# Nanobody swaps against a DUF7508 domain-containing protein

The target is a DUF7508 domain-containing protein from bacterial candidate phyla.

Target sequence: MPIEGEWKKLDEQHIRMVPDFPGVYELGDILQEVIYIGKSDRLPQTLMKLLDRDDPCLRNAEFFRYKPVRDVDSEYNALIEEFKSEQGRLPRCNS

Starting nanobody, numbered sequentially along the chain: QVQLQESGGGLVQAGGSLRLSCAASGNTFSIKGIGWYRQAPGKEREFVAAIRKDGSTYYADSVKGRFTISRDNAKNTVYLQMNSLKPEDTAVYYCASGGLVYWGQGTQVTVSS

The predicted pose of the binder on its target:
Amino acid sequence: MPIEGEWKKLDEQHIRMVPDFPGVYELGDILQEVIYIGKSDRLPQTLMKLLDRDDPCLRNAEFFRYKPVRDVDSEYNALIEEFKSEQGRLPRCNS
Amino acid sequence: QVQLQESGGGLVQAGGSLRLSCAASGNTFSIKGIGWYRQAPGKEREFVAAIRKDGSTYYADSVKGRFTISRDNAKNTVYLQMNSLKPEDTAVYYCASGGLVYWGQGTQVTVSS
Repeated sequence: MPIEGEWKKLDEQHIRMVPDFPGVYELGDILQEVIYIGKSDRLPQTLMKLLDRDDPCLRNAEFFRYKPVRDVDSEYNALIEEFKSEQGRLPRCNS
Repeated sequence: QVQLQESGGGLVQAGGSLRLSCAASGNTFSIKGIGWYRQAPGKEREFVAAIRKDGSTYYADSVKGRFTISRDNAKNTVYLQMNSLKPEDTAVYYCASGGLVYWGQGTQVTVSS
């Protein structure tokens, strides 16, 4: 259920390798701790927009990981519930 | 629950040095790393340096070569050695756990010209 795989640097180079597909993603801070869980109908477009650093909380994101899925809402809810179960809270930037 | 406490701030002349400490207590088992952030009056809080449990270090471009972050695992303390200080380094310095969950109260660093 958690997003598997290594954290990737949140930059244009790594985002270009993301398949153009719906999915869920996690953003991590410089210490590779999750600060945001998100969903997208088009993963690379959503991730590329984060490089504008418009959101004061999300500007702390330095890494990302993702899971392409068609049932985005179900996977998103599962990630949120698992995080809450393990940490007793939402990620910092989801609240 | 984790408590973070900064210390070591103060007034120093440009070109001088300070060593900040971030002591962690409580359930520190779950902490994968500690980061230092700073906030000058009227500005947004910005990243300074971080160290992970495995010893990996990261620095903002503005402090590379001048600041060194280190860790004493026996004391659950992270240090920030700040050399060649400049007036623009003046800020309240905070340490925070990964995920930006736990924050210290901050320590003032003032660098006079």

Every structure and binding outcome here is a prediction from a modeled interface, not a measurement.

## CDR1, CDR3 and the edge of CDR2

The predicted effect of F29Y/S30R/V101A on binding is favorable. In CDR3, binder V101 rests against target R89, whereas the smaller A101 only grazes R89 and R92, and neighboring binder L100 gains packing against R92. In CDR1, position 29 has no lasting contact before or after, while the new R30 just reaches target E86, an opposite charge. Extra room for CDR3 or the added charge may be responsible, but the variant does not separate them. It becomes the reference, the design on which subsequent swaps are made.

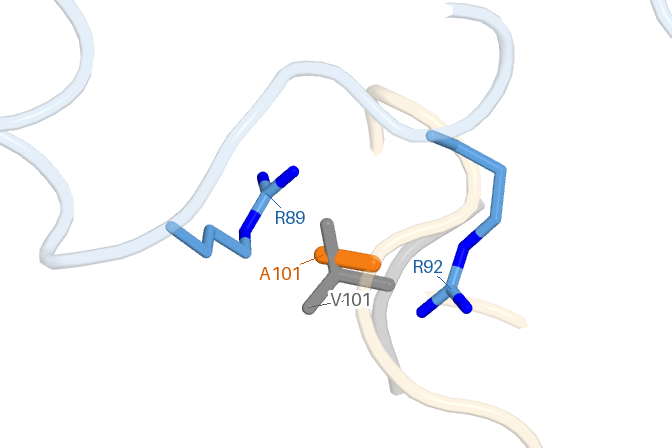
V101A beside target R89 and R92, with the old side chain in gray, the new one in orange and target residues in blue. In every panel, a dashed line is a polar contact in that particular model; the text follows the consensus of the predictions, so the two can differ.

The computed outcome of R30H/S97H/L100N is a large loss of binding. In the reference, binder L100 lies against target I35, N60 and R92, with a backbone hydrogen bond to R92. Binder R30 and S97 lightly touch target E86 and D29, respectively. The variant cannot be placed reliably on the target. Replacing a well-packed leucine with polar asparagine is a plausible cause, although either histidine could contribute. The reference stands.

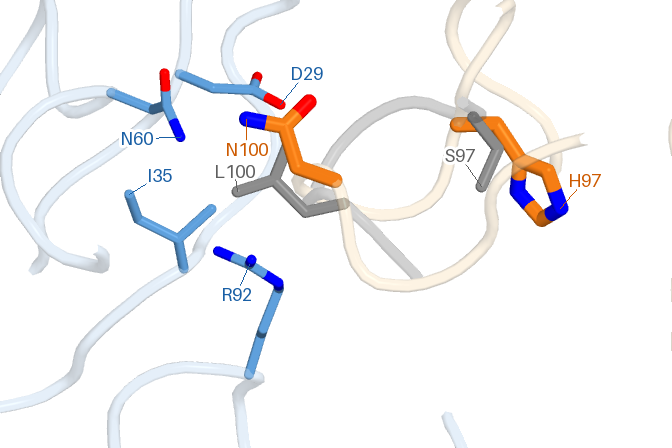
L100N and S97H with target D29, I35, N60 and R92.

The Y58W change seems to do little to predicted binding. Binder Y58, in CDR2, sits against target I30, and the larger tryptophan reaches both I30 and L31. An aromatic ring suits these aliphatic side chains, but the wider contact brings no evident benefit, so tyrosine stays.

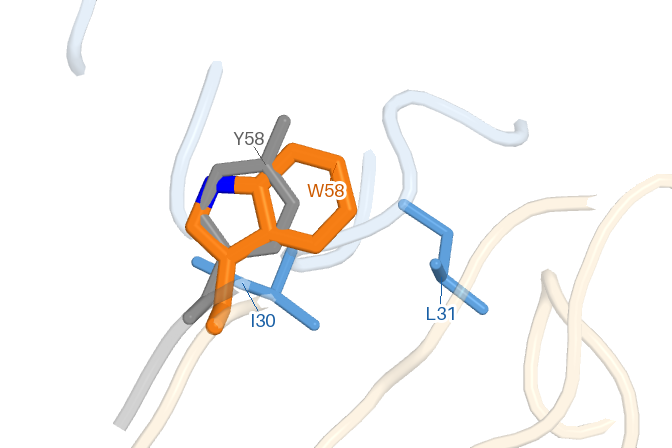
Y58W with target I30 and L31.

Once Y29S/K53W/A101V is introduced, the nanobody is predicted to bind neither more tightly nor more weakly. Binder positions 29 and 53 form no persistent contact with either side chain. Restoring V101 brings back packing on target R89, while binder L100 loses its packing on target R92, reversing the shift seen earlier. Binder R30 also gains a hydrogen bond to the backbone of target E86. These gains and losses may offset one another, and the swaps are not kept.

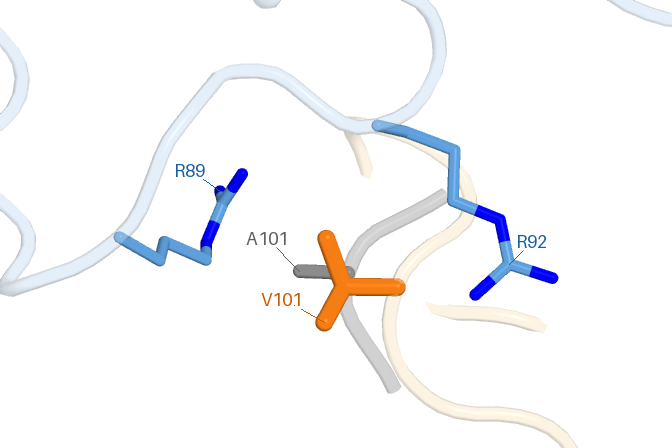
A101V with target R89 and R92.

## Around target D29 to E33

The modeled effect of K32Q/Y58R/S97I on binding is strongly detrimental. Beforehand, binder K32 lies against target E33, binder Y58 covers target I30, and binder S97 grazes target D29. Afterward, no dependable binding arrangement emerges. The variant removes a positive charge beside one acidic residue, puts a hydrophobic branch beside another, and presents a charge to an isoleucine. Any of these could be costly, and all are discarded.

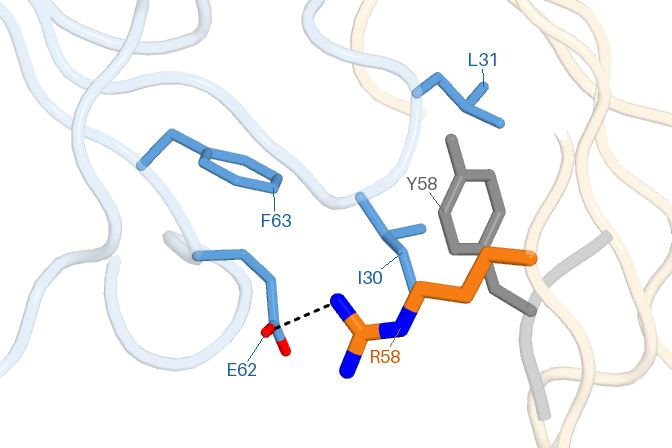
Y58R with target I30, L31, E62 and F63.

The G99V change seems to hurt predicted binding severely. Binder G99, in CDR3, forms a backbone hydrogen bond to target D29, and with valine the position of the nanobody becomes uncertain. Glycine permits close approach and backbone angles that a branched residue disfavors, and this loop may need either property. G99 is retained.

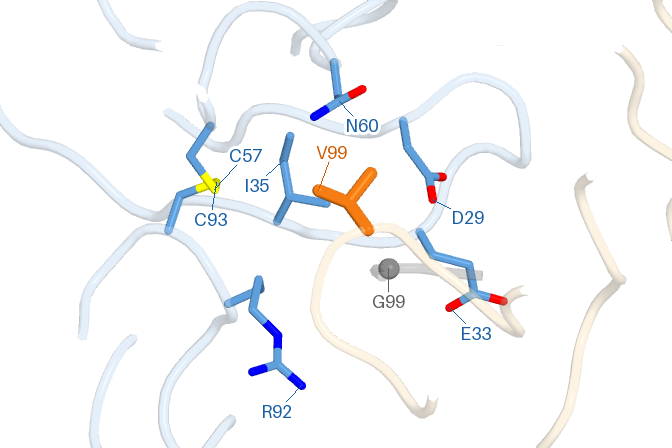
G99V overlaid on the reference pose, with target residues including D29, E33, I35 and R92.

The expected outcome of R30S/R52Y/K53W is a major loss of binding. In the reference, binder R52 in CDR2 leans on target L31, binder R30 brushes target E86, and binder K53 has no stable partner. The variant yields no trustworthy complex. S30 occurs in the starting design and W53 in a neutral variant, so suspicion falls on R52Y, though removing three positive charges near an acidic surface could also matter. None is carried forward.

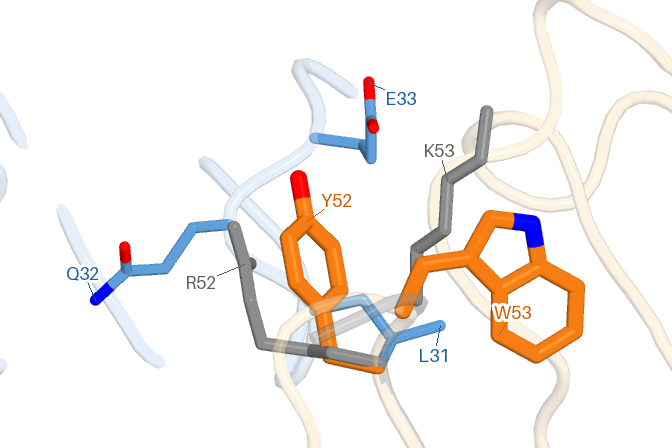
R52Y and K53W overlaid on the reference pose, with target L31, Q32 and E33.

Once A50W is introduced, the nanobody becomes a far weaker binder in the model. The methyl group of binder A50, in CDR2, lies directly against target L31, and the tryptophan variant has no well-defined placement. The bulky ring probably occupies space that L31 needs. The reference keeps alanine.

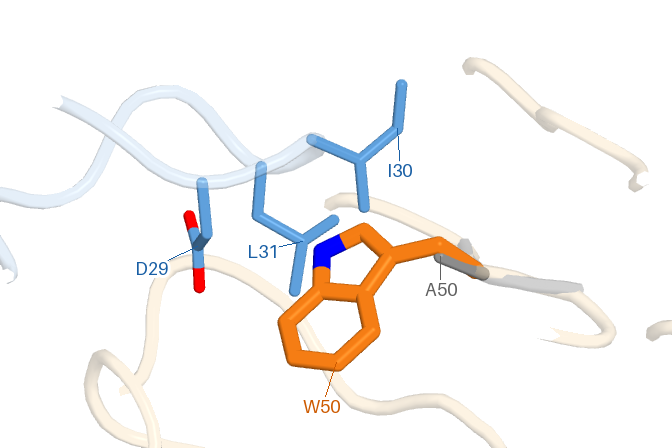
A50W overlaid on the reference pose, with target D29, I30 and L31.

The predicted effect of G33Q on binding is also strongly detrimental. Binder G33, in CDR1, makes only glancing contact with target L31, and the contacts of glutamine cannot be assigned with confidence. A light contact at glycine need not mean there is space to fill, because the backbone may already lie too near the target to admit a side chain. The swap is dropped.

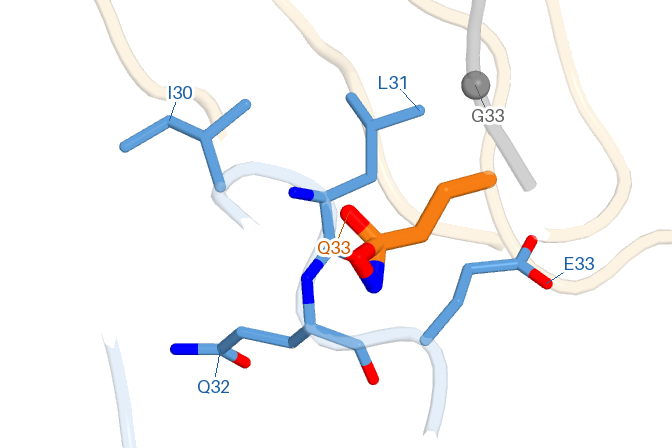
G33Q with target I30, L31, Q32 and E33.

## The CDR3 glycines

The computed outcome of G99R is a large loss of binding. Arginine might appear to complement target D29, to which the backbone of binder G99 is hydrogen bonded, yet the variant finds no convincing fit. Since valine fares similarly, space or loop shape is a likelier constraint than charge. The reference is unchanged.

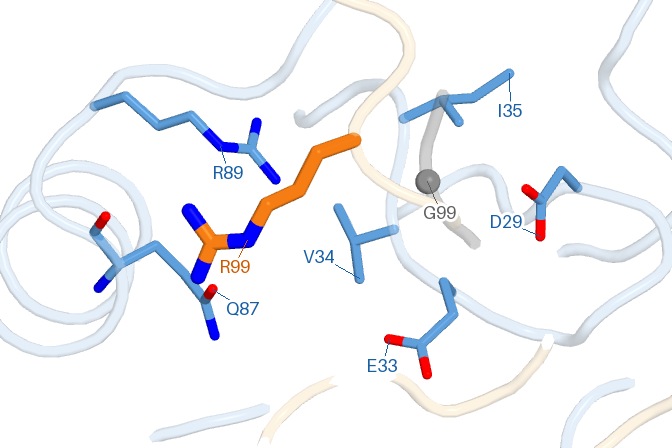
G99R overlaid on the reference pose, with target residues including D29, E33 and R89.

The G98L change seems to do great harm to predicted binding. Binder G98 skims target D29, L31 and E33, and with leucine the model no longer settles on a complex. A bulky hydrophobic group is likely to crowd the two carboxylates or distort the loop, so glycine stays.

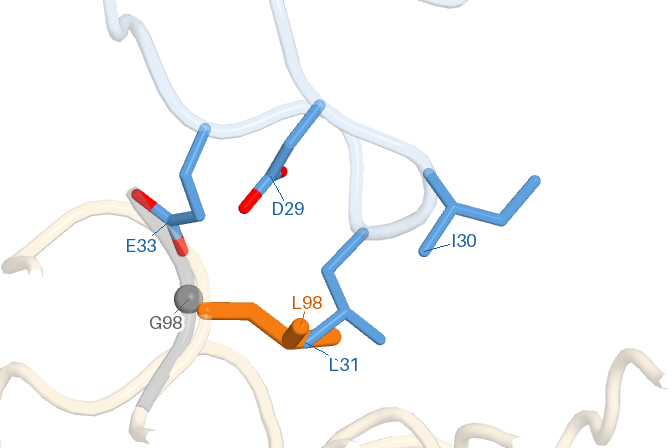
G98L overlaid on the reference pose, with target D29, I30, L31 and E33.

## The surface facing target L31

Once I34F is introduced, the nanobody is predicted to become a tighter binder. This CDR1 position has only marginal contact with target L31 as either residue, and the differences appear elsewhere. Binder Q1 gains a hydrogen bond to the backbone of target G88, and binder R30 gains hydrogen bonding with target Q87. Meanwhile, framework E44 of the binder loses its salt bridge and packing with target R59, and binder G99 loses its bond to target D29. Phenylalanine may act within the nanobody, reshaping CDR1 and shifting how the binder sits. This variant becomes the reference.

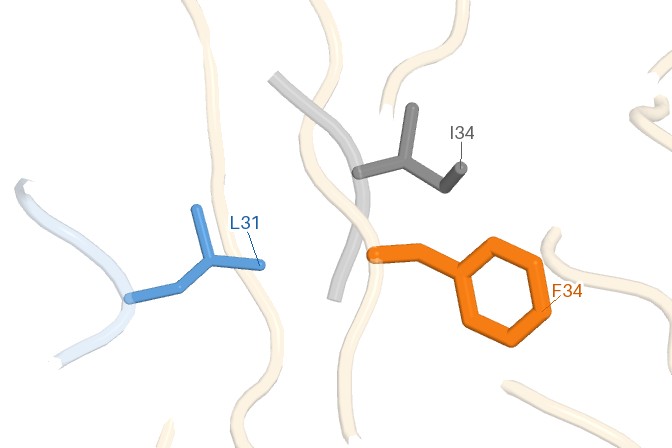
I34F with target L31.

The modeled effect of A50G on binding is favorable. Removing the methyl group reduces packing against target L31 to a light touch. Binder Y102 gains packing on target R89, while binder Y58 loses its packing on target I30 and the backbone of binder R30 loses its bond to target Q87. Together with A50W, this suggests that position 50 serves best by leaving room for L31, letting the rest of the interface settle. A50G joins the reference.

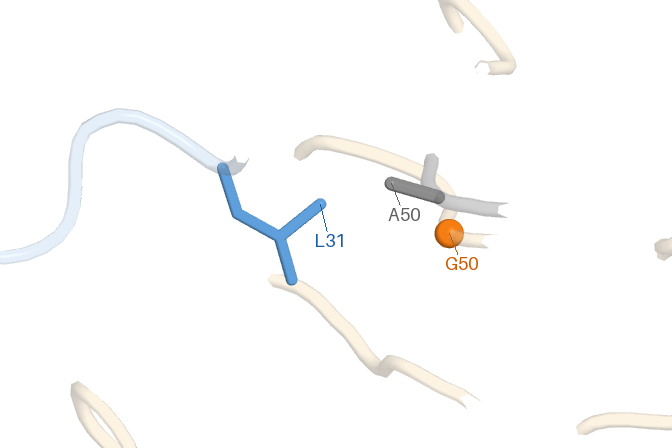
A50G with target L31.

## CDR3 and its surroundings

The predicted outcome of A101V alone is a loss of binding. Both alanine and valine now lie against target R89, so the difference shows in the neighboring backbone. Binder G98 loses its hydrogen bonds to target E33 and R89, and binder G99 switches from target E33 back to D29. The branched side chain appears to displace the loop. The same swap was part of a neutral variant earlier, so its cost may depend on context or have been masked there. A101 is retained.

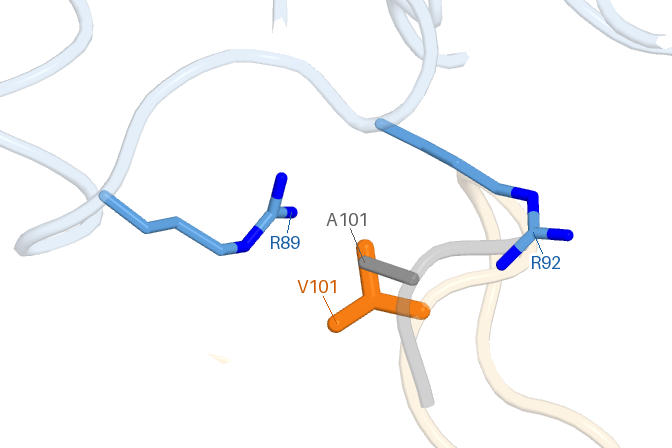
A101V with target R89 and R92.

The G98Q change seems to hurt computed binding badly. In the reference, the backbone of binder G98 bonds to target E33 and R89, whereas the variant has no reliable orientation. Polar glutamine fares as poorly as hydrophobic leucine, which points to a need for the small size or flexibility of glycine. The swap is set aside.

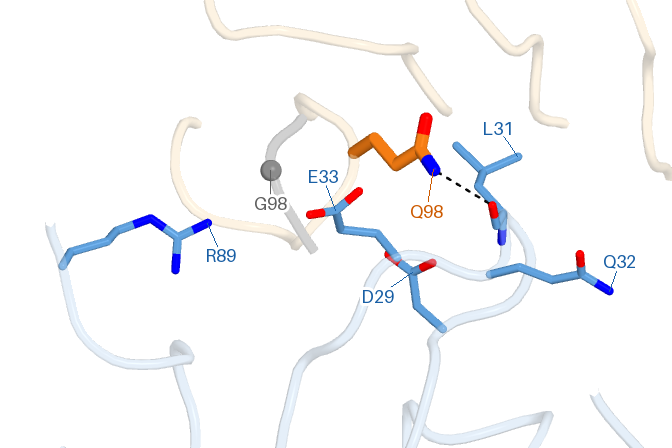
G98Q with target D29, L31, Q32, E33 and R89.

Once G35Y/G50N/L100I is introduced, the nanobody is expected to bind far more weakly. Binder G35 and G50 both lightly touch target L31, while binder L100 now rests on target D29 and N60 and keeps its backbone bond to R92. No clear interface is obtained for the variant. Crowding of L31 would fit the other results at position 50, but the altered branching at position 100 cannot be excluded. The reference stands.

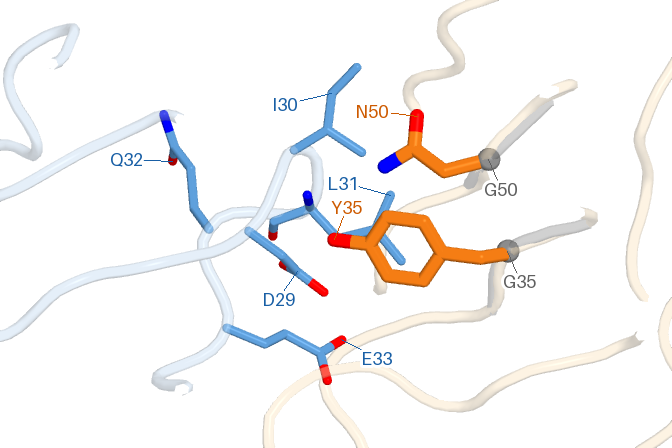
G35Y and G50N overlaid on the reference pose, with target D29 through E33.

The predicted effect of G99W on binding is severely detrimental. The backbone of binder G99 bonds to target E33 in the reference, and tryptophan leaves the complex unresolved. Branched, charged and aromatic replacements all fare badly here, suggesting that the loop has little tolerance for a side chain at this position. Glycine is kept.

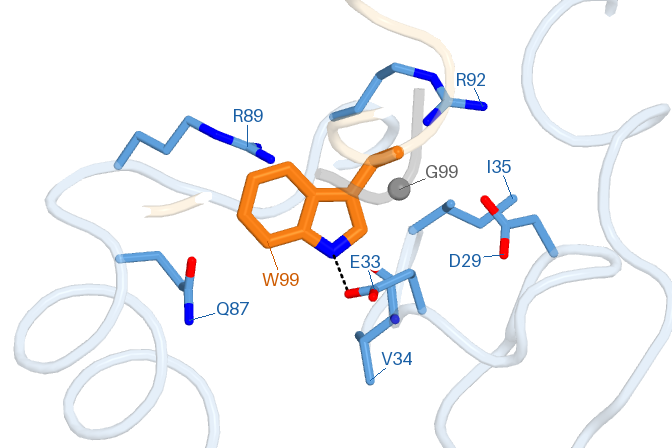
G99W with target residues including D29, E33, R89 and R92.

## The interface as a whole

The best design carries F29Y/S30R/I34F/A50G/V101A. Its interface is modeled with confidence, and it is predicted to bind far better than the starting nanobody.

Final sequence: QVQLQESGGGLVQAGGSLRLSCAASGNTYRIKGFGWYRQAPGKEREFVAGIRKDGSTYYADSVKGRFTISRDNAKNTVYLQMNSLKPEDTAVYYCASGGLAYWGQGTQVTVSS

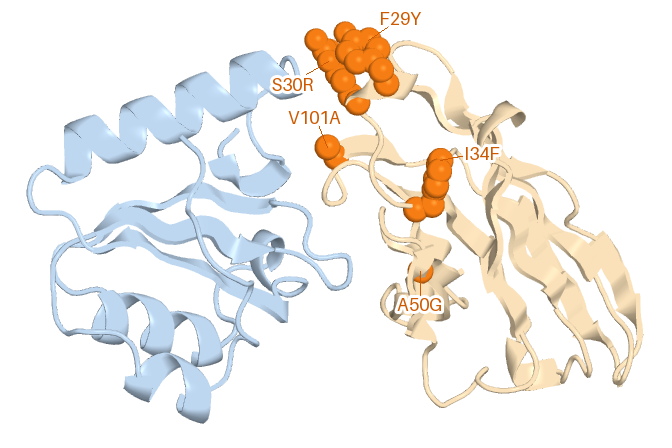
The final complex, with the target in pale blue, the binder in pale orange and side chains that differ from the start as orange spheres.

The predictions favor a binder that brings its backbone close to the target. Binder G33, G98 and G99 all form backbone hydrogen bonds to target E33, and G98 also bonds to target R89. Beside these glycines, binder L100 supplies nonpolar packing against target D29 and N60 and a backbone bond to R92. Target R89 is met by binder Y102, which both packs and hydrogen bonds, and by binder position 101, where alanine is preferred to valine.

Around target I30 and L31, the favored arrangement pairs a small residue with larger neighbors. Glycine is the best residue tried at binder position 50. Framework F47 of the binder covers target I30, and binder R52 bonds to the I30 backbone while lying along target L31 and Q32. In CDR1, phenylalanine is favored at position 34, apparently indirectly. Long basic side chains also fit there, with binder K32 forming a salt bridge to target E86 and binder R30 bonding to the backbone of target E86 and Q87, although neither is tested alone.

The predictions argue against replacing binder G33, G98 or G99, or adding bulk at position 50. More tentatively, since the evidence comes from combined swaps, they also discourage changing binder K32, R52 or L100.